# Nanobody changes against dihydroneopterin aldolase

Target, dihydroneopterin aldolase from Sutterellaceae: MPWYTDSTLKNCRHIILKDIQKNMMIGAYEHEKLAPQPVVINVELFVQTSREEDCLENAYNYDEVIKAIDTVLGGGHIQLQETLVESIAQQLLENPLVQAVLVRSEKTNAYEQVKSAGVEIFKVRHDR

Starting nanobody, numbered sequentially along the chain: EVQLVESGGGLVQAGGSLRLSCVASGITLSTYALAWYRQPPGNERDWVATIDRHGTNYADSVKGRFTVSRDNAKNTLYLQMNSLEPEDTATYYCWDQVPDIWGQGTLVTVSS

All structures and binding outcomes here are computed predictions, untested by experiment.

## Thr50Ile/Trp95Val

Problem: Binder Thr50 rests against target Met25, and binder Trp95 against target Asn23 and Pro36. How does Thr50Ile/Trp95Val fare?

Solution: By the model, it is far less likely to bind, so the starting design remains the incumbent. No reliable pose emerges. Valine may be too small to replace tryptophan's broad ring, though isoleucine could also contribute.

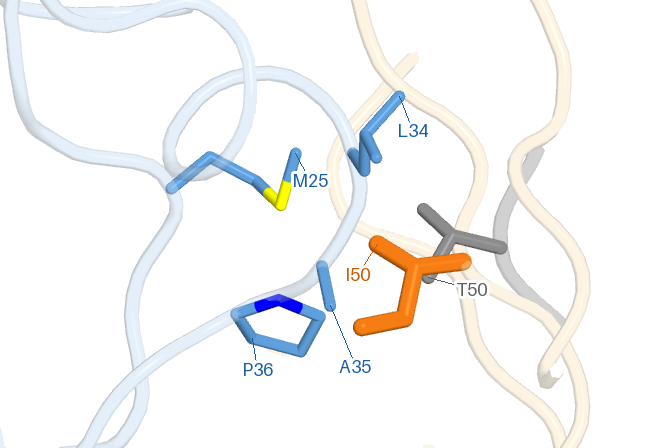
Thr50Ile overlaid on the earlier pose near target Met25, Leu34 and Pro36, with the old side chain gray, the new orange and target residues blue. Only one of the repeated predictions is pictured each time, with dashes for its possible hydrogen bonds; a bond that most other predictions lack is treated as absent in the text.

## Ala33Leu/Asp100Phe

Problem: Binder Ala33 grazes target Met25, while binder Asp100 touches target Lys22 and hydrogen-bonds to target Asn23's backbone. What does Ala33Leu/Asp100Phe do?

Solution: Binding becomes much less likely, by the model, which cannot place this candidate confidently. Phenylalanine's side chain cannot supply that hydrogen bond, and either larger residue might crowd the interface.

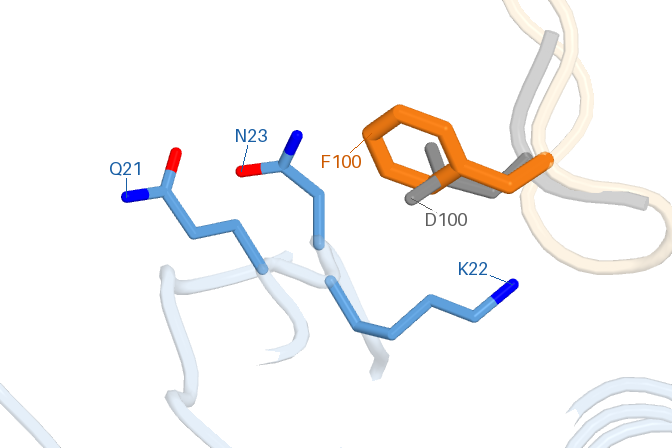
Asp100Phe overlaid on the earlier pose, beside target Gln21, Lys22 and Asn23.

## Tyr32Glu/Arg53Asn

Problem: In the binder, CDR1's Tyr32 lies against target Gly74, and CDR2's Arg53 brushes target Gly75. How does Tyr32Glu/Arg53Asn compare?

Solution: This candidate is more likely to bind, by the model, and becomes the incumbent. Glu32 reaches both target Gly74 and Gly76, while binder Asn53 makes no lasting contact. Glycines leave their backbone accessible, which may suit a polar side chain, but removing arginine could equally explain the gain.

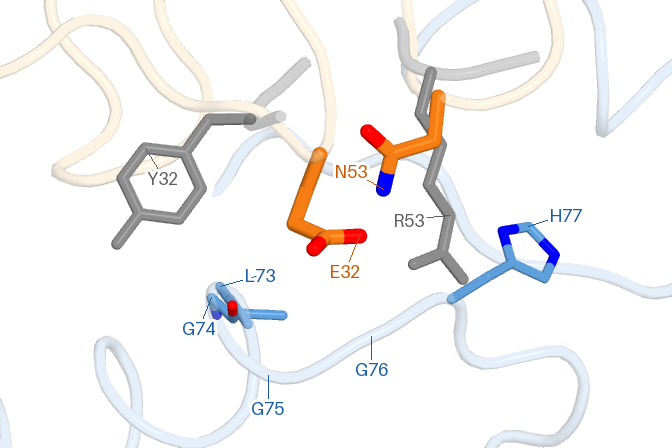
Tyr32Glu/Arg53Asn beside target Gly74, Gly75 and Gly76.

## Pro99Gln/Asp100Val

Problem: Binder Pro99's backbone hydrogen-bonds to target Lys22. Binder Asp100 now touches target Lys22 and Asn23, bonding to the latter's backbone and side chain. What follows from Pro99Gln/Asp100Val?

Solution: The model rates it far less likely to bind and finds no dependable pose. Valine cannot reproduce aspartate's hydrogen bonds, and losing proline may loosen CDR3.

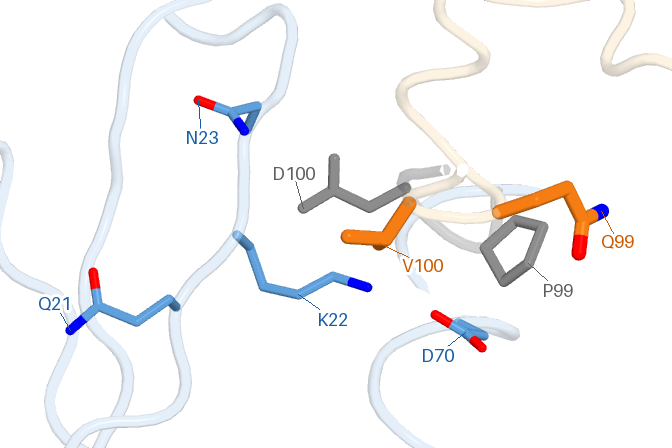
Pro99Gln/Asp100Val overlaid on the earlier pose, near target Lys22, Asn23 and Asp70.

## Glu32Leu/Pro99Tyr

Problem: Binder Glu32 meets target Gly74 and Gly76, and binder Pro99 bonds through its backbone to target Lys22. What happens with Glu32Leu/Pro99Tyr?

Solution: It is less likely to bind, by the model. The pose shifts, Leu32 only skims the glycines, and Tyr99 has no stable contact. Binder Thr50 loses target Met25 and a hydrogen bond to target Leu34's backbone. New contacts from binder Asp52, Asn53 and Trp95 apparently fail to compensate.

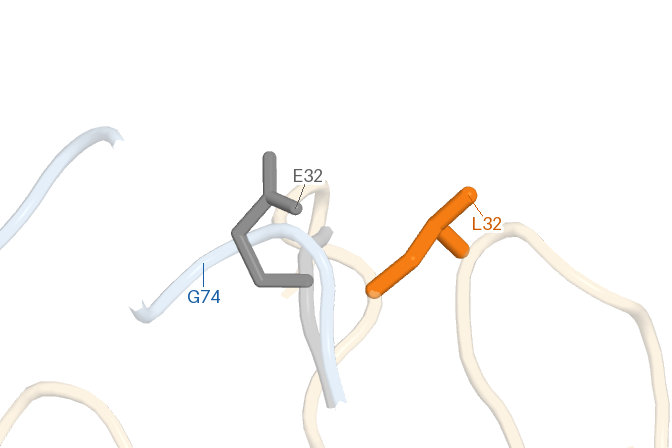
Glu32Leu near target Gly74, with the old binder overlaid on the new pose.

## Glu32Tyr/Leu34Gln

Problem: Binder Glu32 touches target Gly74 and Gly76, whereas the binder's own Leu34 has no regular target partner. Does Glu32Tyr/Leu34Gln matter?

Solution: By the model, binding is about as likely, and the incumbent stays. Tyr32 contacts only target Gly74. Glutamate therefore seems dispensable here, which hints that Arg53Asn contributed to the earlier gain.

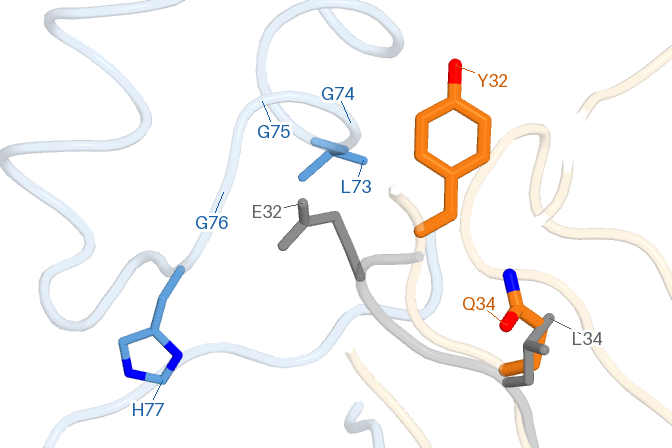
Glu32Tyr/Leu34Gln with target Leu73 through His77.

## Thr50Ser/Pro99Ser

Problem: Binder Thr50 touches target Met25 and hydrogen-bonds to target Leu34's backbone, while binder Pro99's backbone bonds to target Lys22. How does Thr50Ser/Pro99Ser do?

Solution: The candidate is much less likely to bind, by the model. Neither serine holds a contact, and the shifted pose gains some contacts elsewhere but pulls binder Glu32 off the target glycines. Threonine's methyl group, proline's rigidity or both may help seat the nanobody.

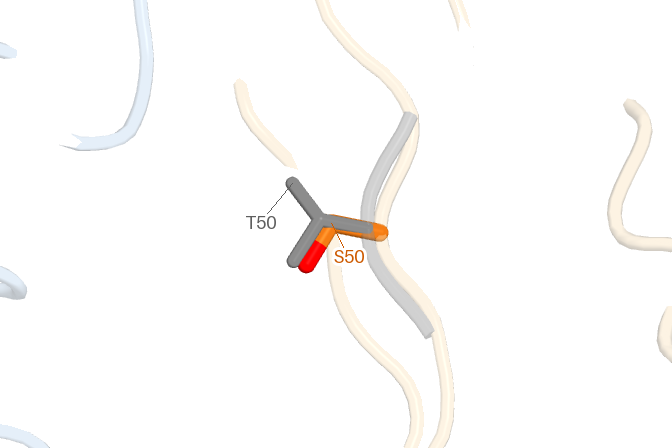
Thr50Ser, with the old binder overlaid on the new pose.

## Asn57Asp/Asp100Ser

Problem: Binder Asn57 leans on target Leu34, and binder Asp100 engages target Lys22 and Asn23. What is the effect of Asn57Asp/Asp100Ser?

Solution: The model finds binding far less likely, with no convincing pose. Serine may be too short to reach target Asn23 and lacks a charge to complement the lysine. Asp57 would also put a carboxylate beside a hydrophobic leucine.

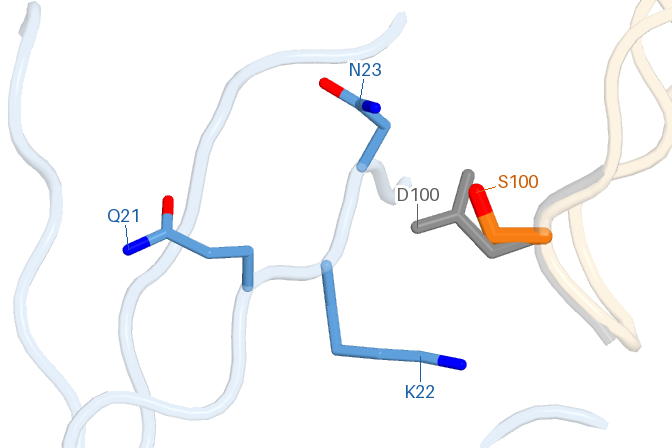
Asp100Ser overlaid on the earlier pose, near target Lys22 and Asn23.

## Asn57Arg/Asp100Glu

Problem: Again, binder Asn57 touches target Leu34, and binder Asp100 meets target Lys22 and Asn23. What about Asn57Arg/Asp100Glu?

Solution: Binding is more likely, by the model, and this becomes the incumbent. Arg57 retains the leucine contact and adds a hydrogen bond to target Lys33's backbone. Glu100 preserves aspartate's contacts, although binder Pro99 loses its bond to target Lys22. The longer side chains may reach their partners more comfortably, but this pair cannot show which matters.

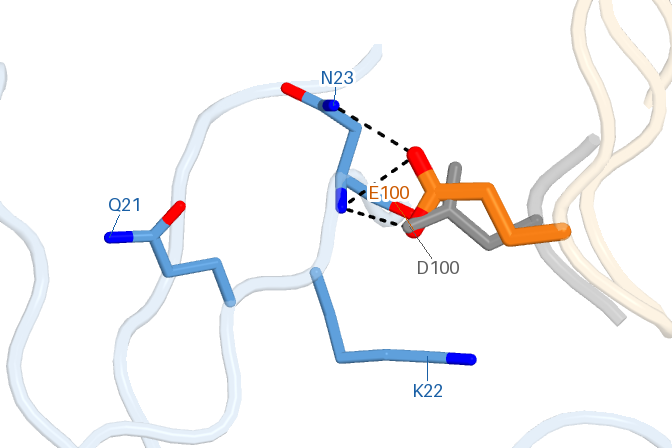
Asp100Glu beside target Gln21, Lys22 and Asn23.

## Arg57Lys/Gln97Arg

Problem: Binder Arg57 contacts target Lys33 and Leu34. Binder Gln97 sits against target Met24 and hydrogen-bonds to the backbones of target Met25 and Leu73. How does Arg57Lys/Gln97Arg compare?

Solution: It is far less likely to bind, by the model, and has no trustworthy pose. Glutamine's amide both donates and accepts hydrogen bonds, bridging two target segments. Arginine's bulkier side chain only donates, making it the likelier cause, though lysine is not tested alone.

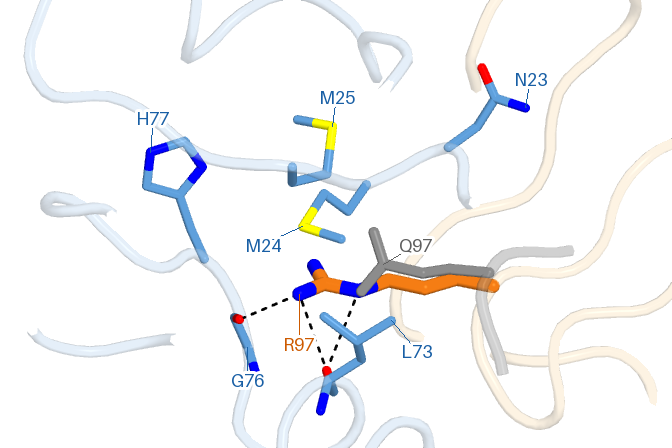
Gln97Arg among target Met24, Met25 and Leu73.

## Arg57Ile/Val98Thr

Problem: Binder Arg57 meets target Lys33 and Leu34, and binder Val98 nestles against target Asp70 and Leu73. What does Arg57Ile/Val98Thr bring?

Solution: The model judges it less likely to bind. Ile57 keeps only the leucine contact, Thr98 keeps both partners, and binder Glu32 loses a hydrogen bond that the incumbent makes to target Gly76's backbone. The lost bonds, or a hydroxyl beside target Leu73, may be responsible.

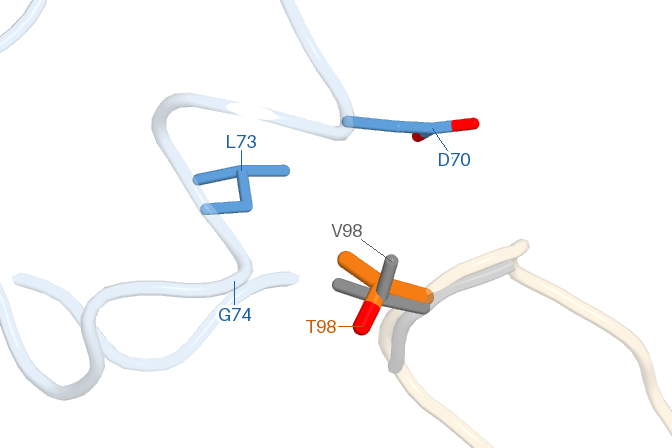
Val98Thr beside target Asp70, Leu73 and Gly74.

## Ser30Arg/Thr31Ser

Problem: Neither Ser30 nor Thr31 in the binder's CDR1 consistently touches the target. Where does Ser30Arg/Thr31Ser land?

Solution: The modelled likelihood of binding hardly moves, and the incumbent is kept. Neither replacement finds a partner, probably because both lie outside the interface.

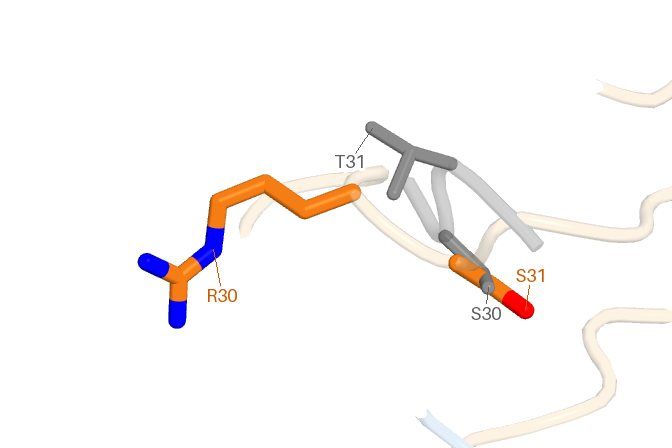
Close-up of the binder's Ser30Arg/Thr31Ser.

## Arg57Tyr/Glu100Asp

Problem: Binder Arg57 engages target Lys33 and Leu34, while binder Glu100 engages target Lys22 and Asn23. How does Arg57Tyr/Glu100Asp fare?

Solution: By the model, this candidate is less likely to bind. Tyr57 touches the leucine without bonding to target Lys33, Asp100 keeps glutamate's contacts, and binder Trp95 gains target Met24. Either the missing bond or the shorter acid could account for the decline.

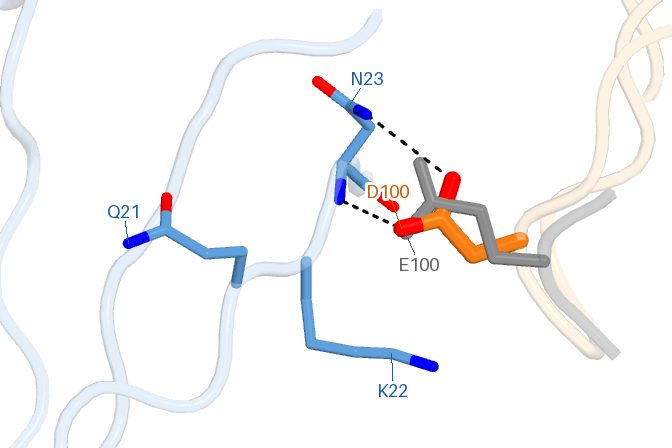
Glu100Asp beside target Gln21, Lys22 and Asn23.

## Ser30Gly/Glu100Asp

Problem: Binder Ser30 has no lasting target contact, and binder Glu100 meets target Lys22 and Asn23. What results from Ser30Gly/Glu100Asp?

Solution: Binding is less likely, by the model. Gly30 has no partner, Asp100 keeps the same ones, and binder Trp95 again gains target Met24, so the contacts do not explain the drop. Two declines sharing Glu100Asp suggest that glutamate's extra length helps, although glycine could also loosen CDR1.

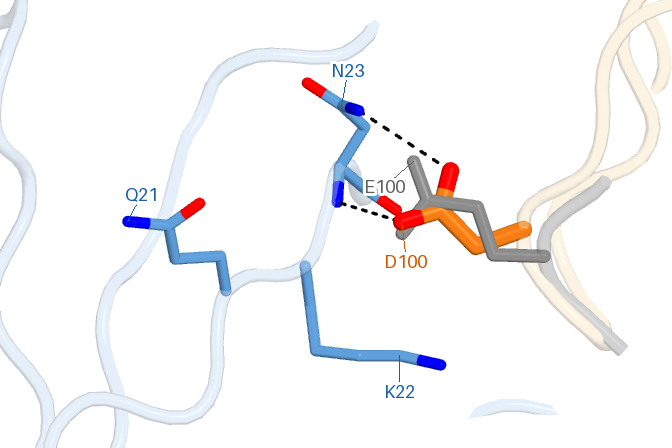
Glu100Asp with target Lys22 and Asn23 nearby.

## Thr31Ser/His54Lys

Problem: Binder Thr31 in CDR1 and His54 in CDR2 both lack persistent target contacts. What does Thr31Ser/His54Lys do?

Solution: The model considers it about as likely to bind as the incumbent, which stays. Neither new residue engages the target, so the added positive charge presumably has little to act on.

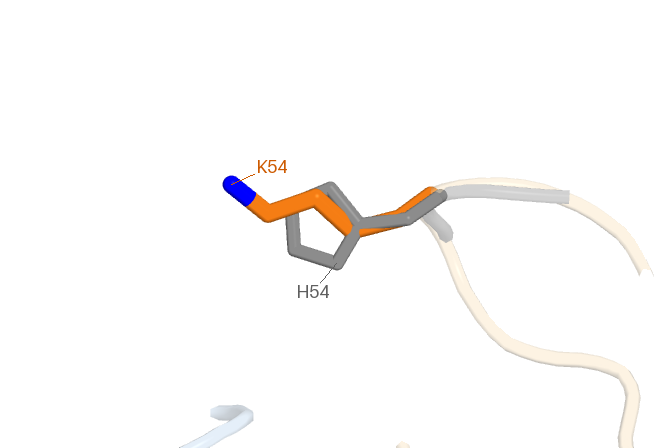
Close-up of the binder's His54Lys.

## Glu32Tyr/Arg57Val

Problem: Binder Glu32 touches target Gly74 and Gly76, bonding to the latter's backbone. Binder Arg57 contacts target Lys33 and Leu34. How does Glu32Tyr/Arg57Val compare?

Solution: Binding is roughly as likely, by the model, and the incumbent is retained. Tyr32 rests on target Gly74 and bonds to its backbone, while Val57 touches only target Leu34. Arginine's hydrogen bond thus appears nonessential, though tyrosine may be offsetting its loss.

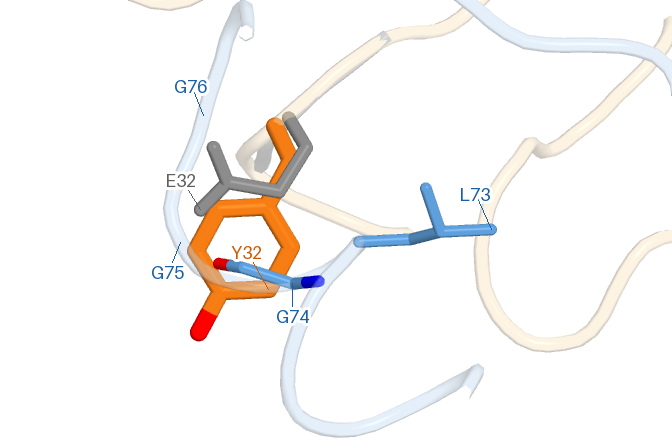
Glu32Tyr beside target Gly74, Gly75 and Gly76.

## Thr50Ser/Arg57Gln

Problem: Binder Thr50 touches target Met25 and bonds to target Leu34's backbone, while binder Arg57 meets target Lys33 and Leu34. What follows from Thr50Ser/Arg57Gln?

Solution: The model makes this candidate less likely to bind. Ser50 keeps its hydrogen bond but loses the methionine, and Gln57 keeps only the leucine. Binder Gln97 also loses its bond to target Leu73. Threonine's methyl group plausibly supplies useful packing, though its contribution is not isolated.

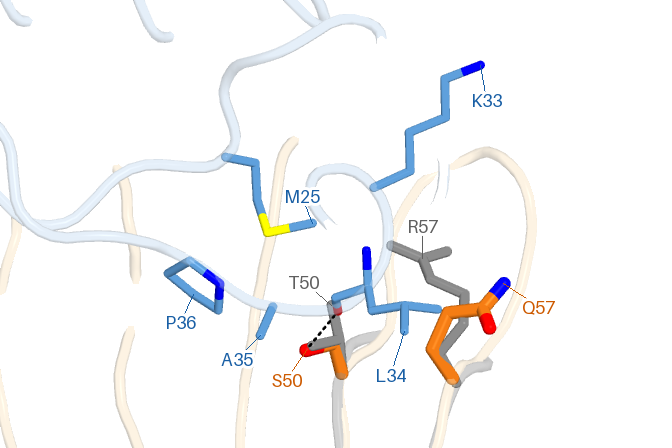
Thr50Ser/Arg57Gln near target Met25, Lys33 and Leu34.

## Asp52Asn/Pro99Arg

Problem: Binder Asp52 lightly brushes target Met25, and binder Pro99 now just grazes target Asp70. What happens with Asp52Asn/Pro99Arg?

Solution: It is far less likely to bind, by the model, and cannot be placed reliably. Such faint contacts do not explain the loss. Every candidate replacing Pro99 falls behind, suggesting that proline shapes CDR3, though each carries a second change.

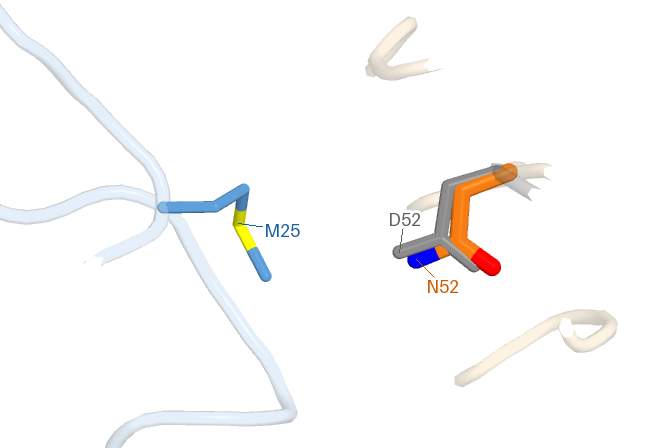
Asp52Asn overlaid on the earlier pose, near target Met25.

## Tyr32Glu/Arg53Asn/Asn57Arg/Asp100Glu

The best design is the last incumbent, carrying these four changes: EVQLVESGGGLVQAGGSLRLSCVASGITLSTEALAWYRQPPGNERDWVATIDNHGTRYADSVKGRFTVSRDNAKNTLYLQMNSLEPEDTATYYCWDQVPEIWGQGTLVTVSS

By the model, it is far more likely to bind than the starting nanobody, with moderate confidence in its predicted interface.

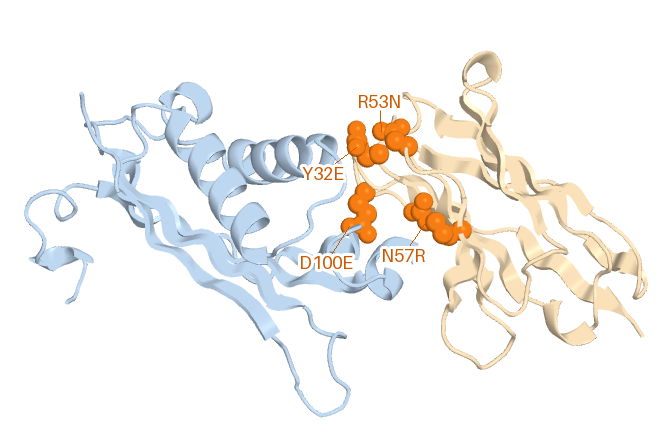
The final complex, with the target pale blue, the binder pale orange and side chains differing from the start as orange spheres.

On this target, the predictions favor hydrogen bonds to accessible backbone, supported by hydrophobic packing. In the binder's CDR3, they favor an acid at position 100, preferably glutamate, against target Lys22 and Asn23, and an amide at 97 bridging target Met25 and Leu73. They also favor keeping binder Trp95 over target Asn23 and Pro36, binder Val98 against target Asp70 and Leu73, and binder Pro99, probably for loop shape.

Elsewhere in the binder, Thr50 offers both packing against target Met25 and a hydroxyl for target Leu34's backbone. The framework aromatics Tyr37 and Trp47, never varied, cover target Leu34 through Pro36. Binder position 57 should lie against target Leu34, and position 32 should offer a hydrogen bond to the target's glycine stretch. Arginine with glutamate serves, as does valine with tyrosine. Binder positions 30, 31 and 54 appear to offer little gain.

The predictions discourage hydrophobic residues or serine at binder position 100, arginine at 97, smaller side chains at 50 or 95, and replacing Pro99. Because every change comes paired with another, each of these single-position preferences remains an inference.